Scientist: Our target is a sugar 3,4-ketoisomerase QdtA cupin domain-containing protein from Candidatus Woesebacteria: MAKKQKGVKENHRYLIGQVKSVGAPNFIMNPVELYEYLPQGKEFSIKRVYWIADVKGEKKSGQHVHTDEDEIFIVMRGSCNIILDDTGKKRSIPLKQNDIVWVPRLVWHGYEKMSTDCIVLALTNINYDPERKGYIIDYAEFKKIVAQK

The starting design is an 86-residue minibinder: MVELKAKPTKEEFLALSMLLLLIKSNGEYDSDDDFVKKILKVLNDDDDDDDDDVLYYIYDFDYIENDDGSATIKVKKRAGRRGRRR

Co-folded model of the target and the binder:
């Protein structure tokens, strides 16, 4: 996009990018590409991998924020919008196959407008916690946390 | 849940998970490997398919390092449901 402007630049804690031929039909990622995507060559210790698929009904996921978990999302097939909020103001950003999003802790997120064939791969640096510690689903509570920052 | 005797690298864990995604997405893989068969059985579970409140499924692989140098990979299929906080 040749529309970059001098001056004010939105400064967000999440990062949106694109990977090469990771999603359908390939379903393969070069770990070097993941390393190069992350800010400043940040290492990301993968402890859990999941994907959201077989989308039905309302074509959206619940929204939430993690206090202690960072995630990387990749659209492997289809399309969706990701809701992102690190400032108290939500944004809905369209994603297509091979778009990648780094969502660190304290960034509110969820999915909407998911295509029926949508597959979102997620990588996370925390094991699954059945007690859901650090998992906040109340947007008002999230906004209080952001206001204190 | 399945246990691996050798400790895969994080890259190998990612590669396994993505291979299983490919297999699940194409619906065409029969494996002679008992470990892979057990995983595919979990991923293909249809017990919740008739439930009206299911919005999507989550296919989840959790890599847990054990004290003896092995790793446990827990494999789950979970439903995302309307009106649920989970």
């Amino acid at each position: 996009m040749a529309k970059k402007q001098k001056g004010v630049k939105e400064n967000h804690r999440y990062l949106i990018g694109q990977v090469k031929s990771v999603g359908a039909p390939n379903f393969i990622m070069n770990p070097v590409e993941l390393y190069e995507y992350l800010p400043q060559g940040k290492e990301f210790s993968i402890k859990r991998v999941y994907w959201i698929a077989d989308v039905k009904g309302e074509k959206k996921s619940g929204q939430h924020v993690h206090t202690d978990e960072d995630e990387i999302f990749i659209v492997m097939r289809g399309s969706c919008n990701i809701i992102l909020d690190d400032t108290g103001k939500k944004r809905s950003i369209p994603l297509k196959q091979n778009d990648i999003v780094w969502v660190p802790r304290l960034v509110w997120h969820g999915y909407e407008k998911m295509s029926t064939d949508c597959i979102v791969l997620a990588l996370t640096n925390i094991n699954y916690d059945p007690e859901r510690k650090g998992y906040i689903i109340d947007y008002a509570e999230f906004k209080k946390i952001v206001a204190q920052k | 849940m399945v246990e691996l005797k050798a400790k895969p690298t994080k890259e190998e864990f990612l590669a396994l998970s993505m291979l299983l995604l490919l297999i699940k997405s194409n619906g065409e893989y029969d494996s002679d490997d008992d470990f892979v068969k057990k995983i595919l059985k979990v991923l293909n579970d249809d017990d919740d398919d008739d439930d009206d409140d299911v919005l999507y499924y989550i296919y989840d692989f959790d890599y847990i390092e054990n004290d003896d140098g092995s790793a446990t990979i827990k494999v789950k299929k979970r439903a995302g449901r309307r009106g649920r906080r989970r």

How does it sit?

Colleague: Its second strand pairs with the target strand running from Lys47 to Ala53. Its first helix covers a hydrophobic patch including target Phe27, Met29, Val49 and Met76, while its arginine-rich tail reaches target Glu58 and Ile137. Every structure and outcome here is a computed prediction, not a measurement.

Scientist: With that design as the reference, does Glu11Gln+Phe13Tyr+Met18Lys+Asp49Pro make a stronger binder or a weaker one?

Colleague: A far weaker one, as predicted, with no reliable pose. Binder Met18 lay among target Phe27, Ile28, Met29, Met76 and Leu121. Burying lysine's charge there is probably costly, though the other mutations may contribute.

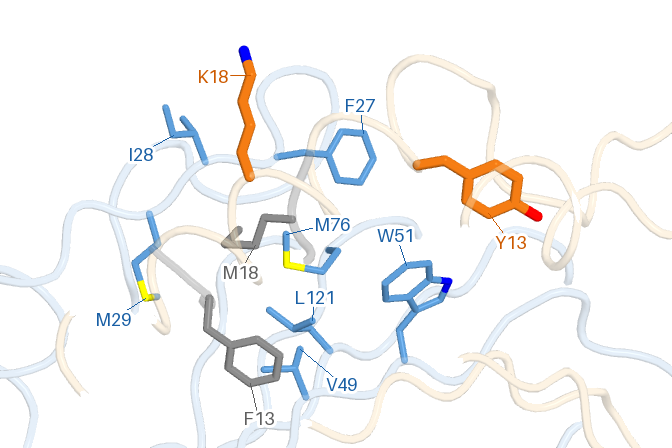
Met18Lys+Phe13Tyr overlaid on the earlier pose near target Phe27, Met29 and Val49, with old side chains gray, new ones orange and target residues blue. Throughout, dashed lines are the polar contacts of just the one model drawn; the description keeps to bonds found in a majority of the models.

Scientist: Does Ser17Met+Met18Val+Val54Tyr+Ile58Ser give the target a stronger partner?

Colleague: No, a much weaker one in the model, which cannot place it confidently. Valine may suit the helix poorly, methionine may crowd target Val49, and serine shortens a strand side chain that rested on target Tyr50. These effects can't be separated.

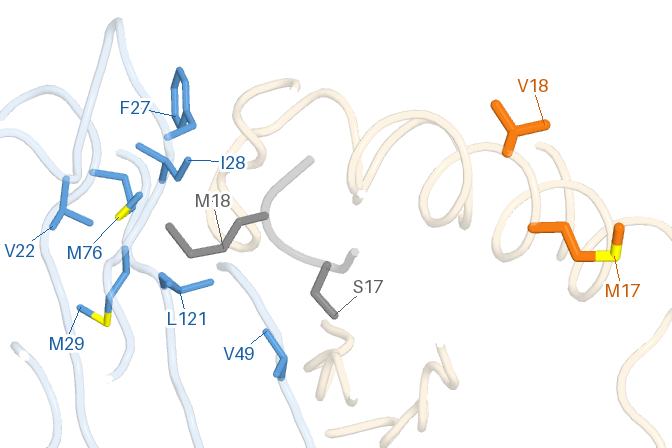
Met18Val+Ser17Met overlaid on the earlier pose near target Met29, Val49 and Leu121.

Scientist: Is Leu55Thr+Phe61Tyr a gain or a loss for binding?

Colleague: A predicted loss. Both strand positions keep their backbone pairing, but binder Lys10 loses its hydrogen bond to target Ile46, and binder Arg82 its salt bridge to target Glu58. The local contacts don't explain the decline.

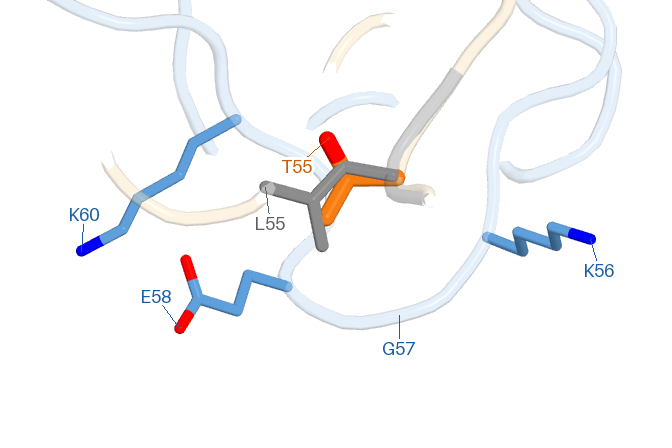
Leu55Thr beside target Lys56 and Glu58.

Scientist: Your verdict on Arg78Lys+Arg86Lys: a help, a hindrance or neither?

Colleague: A hindrance, by prediction. Arg78, on the binder's third strand, lay against target Tyr128, which lysine only grazes, while the tail keeps its backbone bond to target Arg132. Charge is preserved, so arginine's broad, flat end may matter.

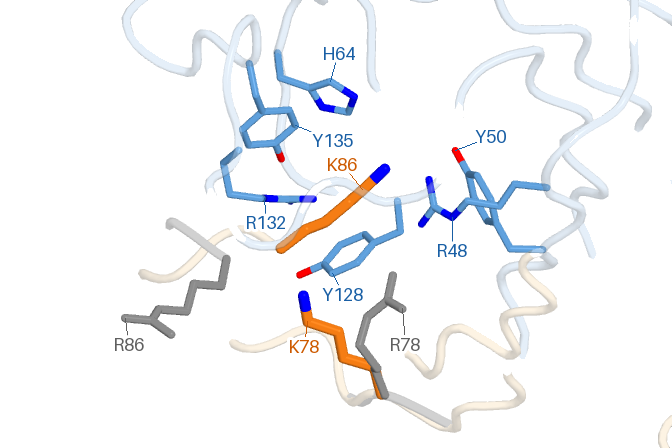
Arg78Lys+Arg86Lys near target Tyr128 and Arg132.

Scientist: Is Leu21Met+Val54Met+Tyr63Trp+Arg82Gly stronger or weaker than the reference?

Colleague: Neither; it is predicted to bind about equally and isn't kept. Binder Met21 retains leucine's hydrophobic contacts and adds target Leu121, while binder Trp63 preserves the strand pairing. Glycine removes the salt bridge to target Glu58, so gains and losses may cancel.

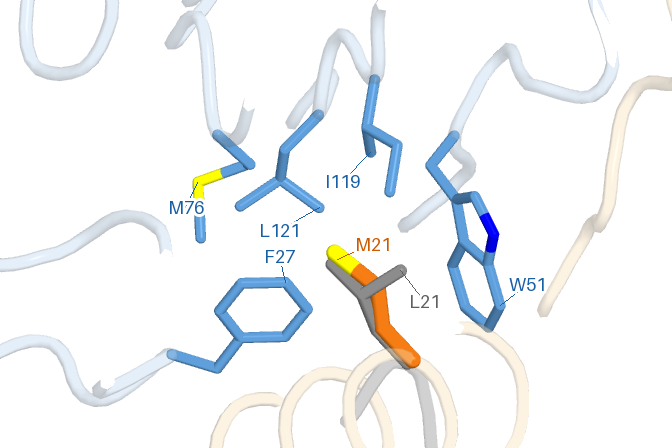
Leu21Met among target Phe27, Trp51, Met76, Ile119 and Leu121.

Scientist: Does Phe13Met+Leu55Ala+Tyr59Arg+Phe61Gln make a stronger partner?

Colleague: No, the prediction is far weaker, without a dependable pose. Binder Tyr59 and Phe61 both leaned on target Trp51. Flexible polar replacements probably cover that ring poorly, although the helix also loses an aromatic residue.

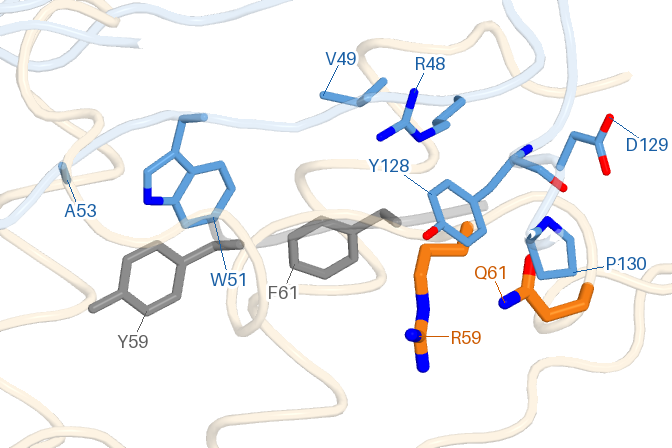
Tyr59Arg+Phe61Gln overlaid on the earlier pose near target Val49 and Trp51.

Scientist: Is Leu55Asn+Tyr56Phe+Tyr59Glu+Lys76Ile a gain or a loss?

Colleague: A large predicted loss, leaving the placement uncertain. Binder Tyr59 hydrogen-bonded to target Asp54. Glutamate could repel that acid while giving up aromatic packing, but this trial doesn't isolate it.

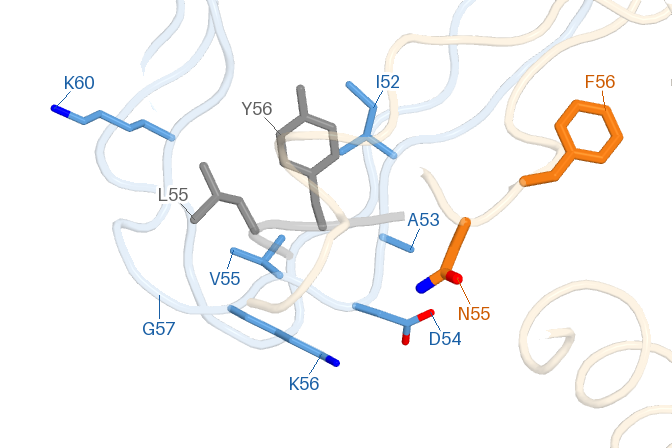
Tyr56Phe+Leu55Asn overlaid on the earlier pose near target Ile52, Val55 and Lys56.

Scientist: Does Met18Val+Leu21Val+Val54Gln+Tyr63Glu help or hinder?

Colleague: It hinders greatly in the model, and no convincing pose emerges. Binder Leu21 reached target Phe27, Trp51, Met76 and Ile119. Short, branched valines at helix positions 18 and 21 may leave this patch underfilled.

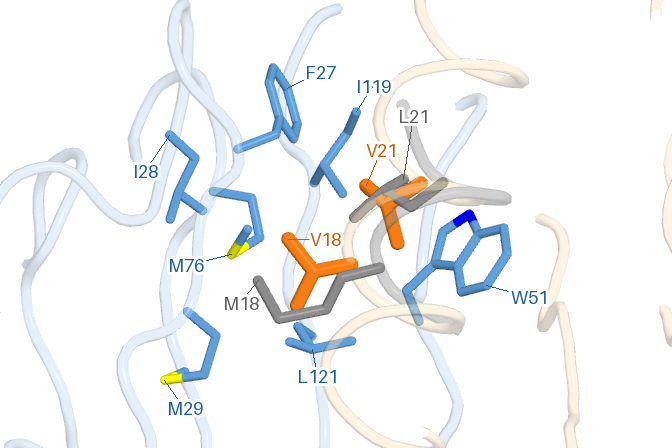
Met18Val+Leu21Val near target Phe27, Trp51 and Met76.

Scientist: Which describes Leu22Glu+Lys76Arg, stronger or weaker?

Colleague: Stronger, by prediction, and it becomes the reference. On the binder's helix, Glu22 still touches target Phe27. On its third strand, Arg76 rests against target Tyr128, which lysine hardly reached. That packing may outweigh repulsion from nearby target Arg48, though either mutation could be responsible.

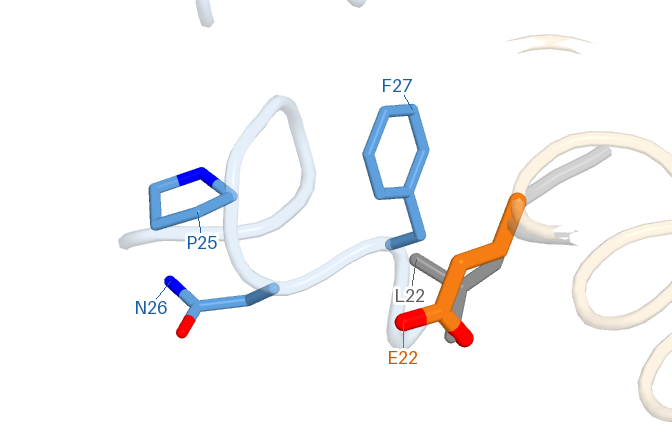
Leu22Glu beside target Pro25, Asn26 and Phe27.

Scientist: Does Glu22Pro+Asp62Lys+Arg84Ile+Arg86Lys give a stronger partner than this reference?

Colleague: No, a far weaker one is expected, with no trustworthy pose. Proline may disrupt the helix, and lysine reverses the charge of binder Asp62, which hydrogen-bonded to target Asn127 and the backbone of target Tyr128.

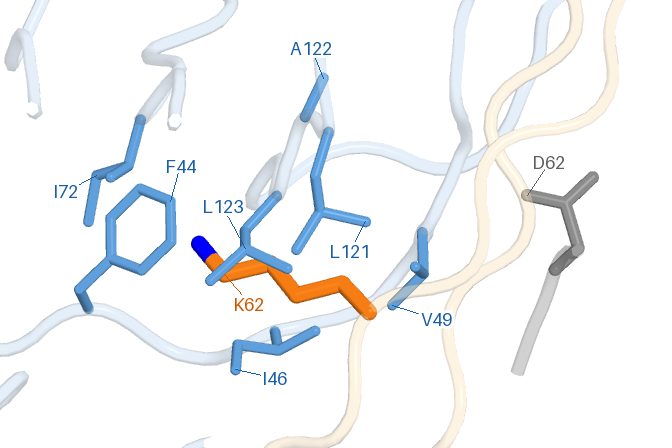
Asp62Lys overlaid on the earlier pose, with target Ile46, Val49 and Leu123.

Scientist: Is Val54Ala+Asp60Pro a gain or a loss?

Colleague: A heavy computed loss, with the binder's position unresolved. Binder Val54 only brushed target Lys56, whereas binder Asp60 formed a salt bridge with target Arg48. Proline seems the likelier cause, since it removes that charge and may distort the paired strand.

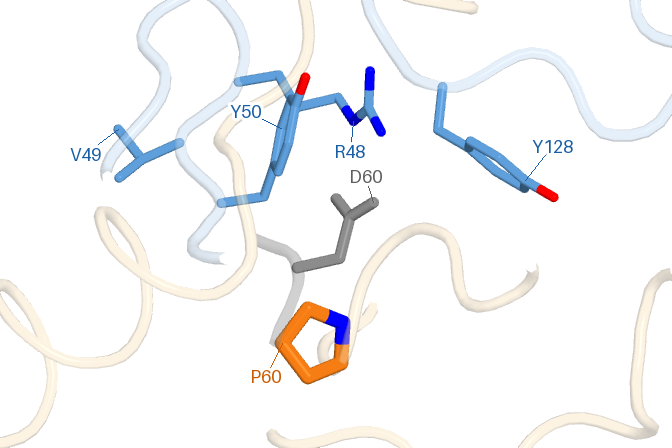
Asp60Pro overlaid on the earlier pose near target Arg48 and Tyr50.

Scientist: What is the verdict on Tyr57Ile+Arg85Tyr?

Colleague: Neither help nor hindrance in the prediction, so the reference stays. Binder Ile57 keeps the backbone bond to target Ala53, suggesting the ring is dispensable. The tail's new tyrosine meets target Arg132, Tyr135 and Ile137 without a net benefit.

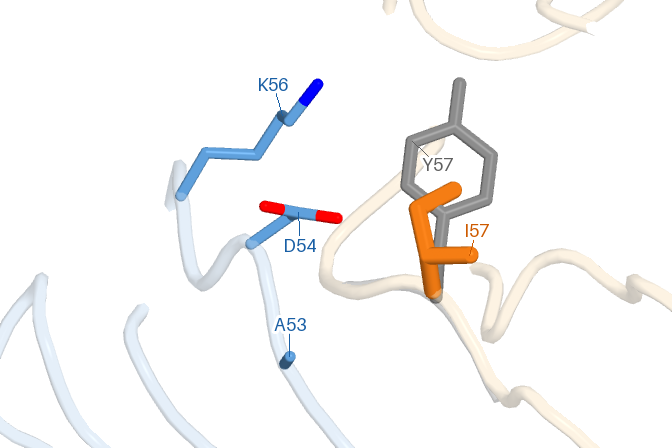
Tyr57Ile beside target Ala53 and Asp54.

Scientist: Is Lys10Gln+Met18Leu+Tyr57Ile+Glu65Pro a stronger binder or a weaker one?

Colleague: A stronger one, as modelled, and all four mutations enter the reference. Binder Gln10 keeps a hydrogen bond to target Ser45 and adds one to the backbone of target Ile46. Binder Leu18 keeps target Met29 and trades target Leu121 for Ile28, while binder Pro65 makes no lasting contact. Binder Glu11 and Phe13 also gain contacts, so the helix may sit better, but no single mutation earns the credit.

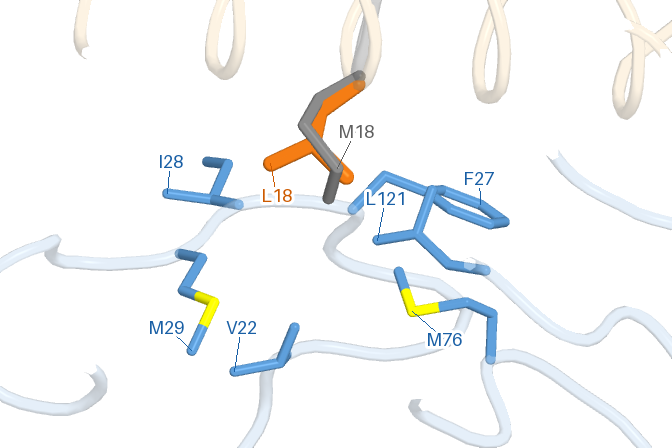
Met18Leu near target Ile28, Met29 and Leu121.

Scientist: Does Leu21Asp+Asp60Lys+Phe61Val+Arg76Leu offer a stronger partner?

Colleague: No, predicted binding falls sharply and the pose is unreliable. Aspartate would put a charge into the hydrophobic patch, and lysine would face target Arg48 with repulsion in place of a salt bridge. Either could be damaging.

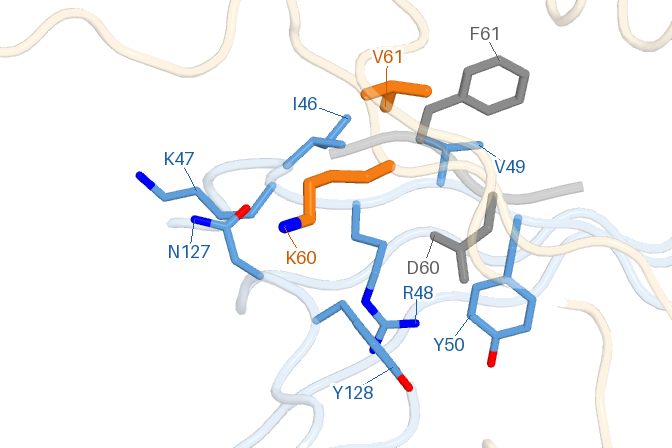
Phe61Val+Asp60Lys near target Arg48, Val49 and Tyr50.

Scientist: Is Phe61Ile+Arg85Tyr a gain or a loss?

Colleague: Seemingly a wash in the model, and it isn't adopted. Binder Ile61 still pairs with target Val49 and touches target Trp51, so a sizeable nonaromatic hydrophobe may suffice. Tail position 85 shifts from target Gln63 and Ile137 to Gly62 and Tyr135.

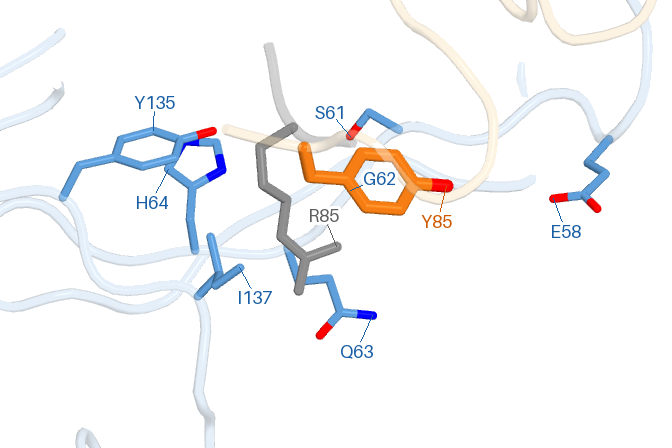
Arg85Tyr near target Gly62, Tyr135 and Ile137.

Scientist: Is Asp49Thr+Arg86Pro a help or a hindrance?

Colleague: Neither, really, by prediction, so the reference stands. The binder's loop loses a backbone bond to target Lys56, while its terminal proline settles against target Tyr50, Ile52 and Ser61, perhaps compensating.

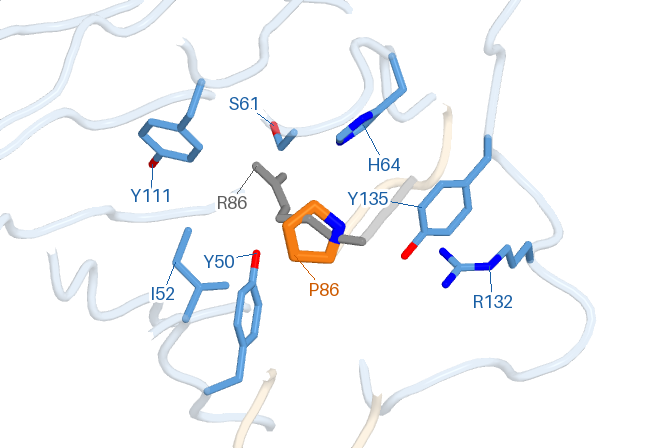
Arg86Pro near target Tyr50, Ile52 and Ser61.

Scientist: Is Ser17Ala+Arg85Tyr stronger or weaker?

Colleague: Neither; computed binding is about level, and the reference is unchanged. Binder Ala17 touches target Val49 as serine did, suggesting the hydroxyl is unnecessary. The tail tyrosine lies against target Gly62 and Ile137, again without evident advantage.

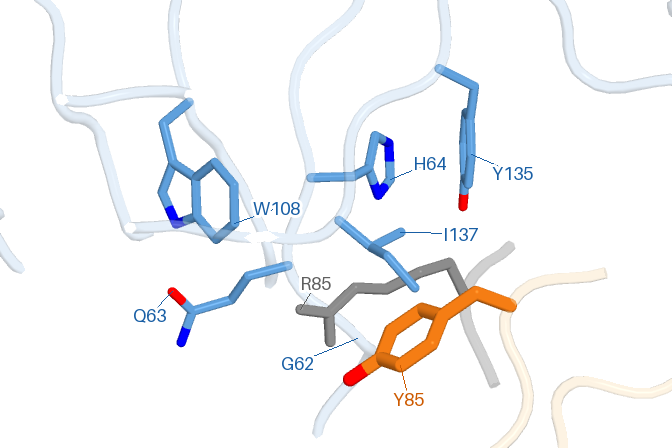
Arg85Tyr near target Gly62, Gln63 and Ile137.

Scientist: Does Phe13Leu+Leu18Tyr+Asp60Asn+Arg85Val give the target a stronger partner?

Colleague: No, a much weaker one is predicted. Binder Leu13 keeps target Val49 but loses Ile46 and Arg48, and binder Asn60 reduces the salt bridge to a hydrogen bond. Bulky binder Tyr18 reaches target Met76 and Leu121 and may shift the helix, whose Leu21 loses target Phe27.

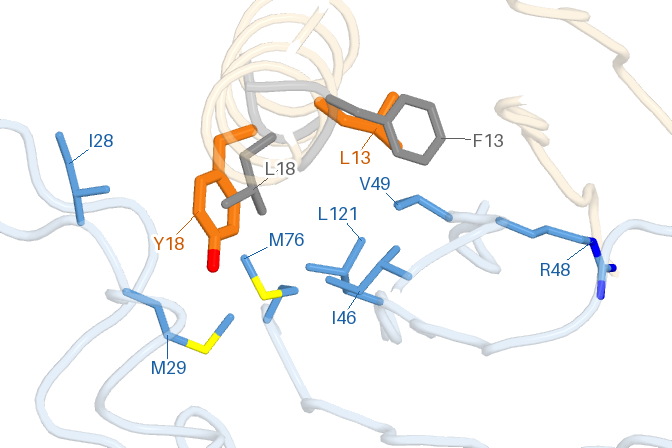
Leu18Tyr+Phe13Leu near target Met29, Ile46, Val49 and Met76.

Scientist: Is Val54Leu+Tyr59Phe+Phe61Ile+Asp62Glu a gain or a loss?

Colleague: A large predicted loss. The strand stays paired and binder Glu62 keeps aspartate's hydrogen bonds, but binder Phe59 lacks the hydroxyl that bonded to target Asp54. That may contribute, though the contacts don't fully explain so steep a drop.

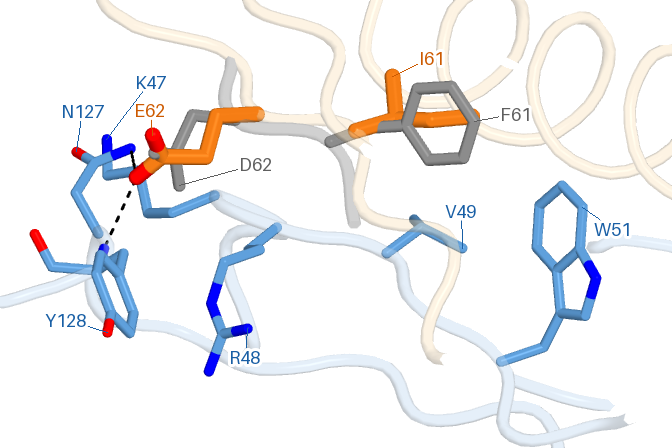
Asp62Glu+Phe61Ile near target Trp51, Asn127 and Tyr128.

Scientist: Which design is best overall?

Colleague: The one carrying Lys10Gln+Met18Leu+Leu22Glu+Tyr57Ile+Glu65Pro+Lys76Arg, predicted to be far better than the start, with a confidently modelled interface: MVELKAKPTQEEFLALSLLLLEIKSNGEYDSDDDFVKKILKVLNDDDDDDDDDVLYIIYDFDYIPNDDGSATIKVRKRAGRRGRRR

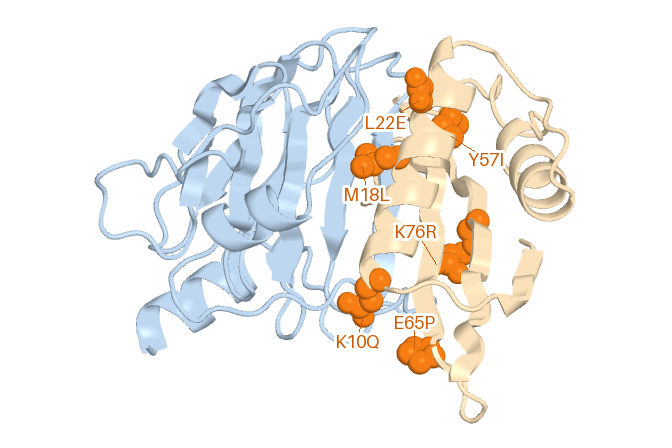
The final complex, with the target pale blue, the binder pale orange and mutated side chains as orange spheres.

Scientist: What does this target want from a binder?

Colleague: The predictions favor a paired strand beside a helix with a hydrophobic face, although every trial combined mutations, so individual preferences are inferences. On the binder's strand, they favor Tyr59 for target Trp51 and Asp54, Asp60 for target Arg48, a hydrophobe such as phenylalanine or isoleucine at 61, and Asp62 for target Asn127.

On the binder's helix, they favor glutamine at 10, phenylalanine at 13, a small residue at 17, and leucine or methionine at 18 and 21. Arginines at binder positions 76 and 78 appear to suit target Tyr128, while extra tail contacts bring little.

They disfavor charges or short valines at binder positions 18 and 21, losing the acid at 60 or the tyrosine at 59, and proline within the contacting helix or the paired stretch of strand.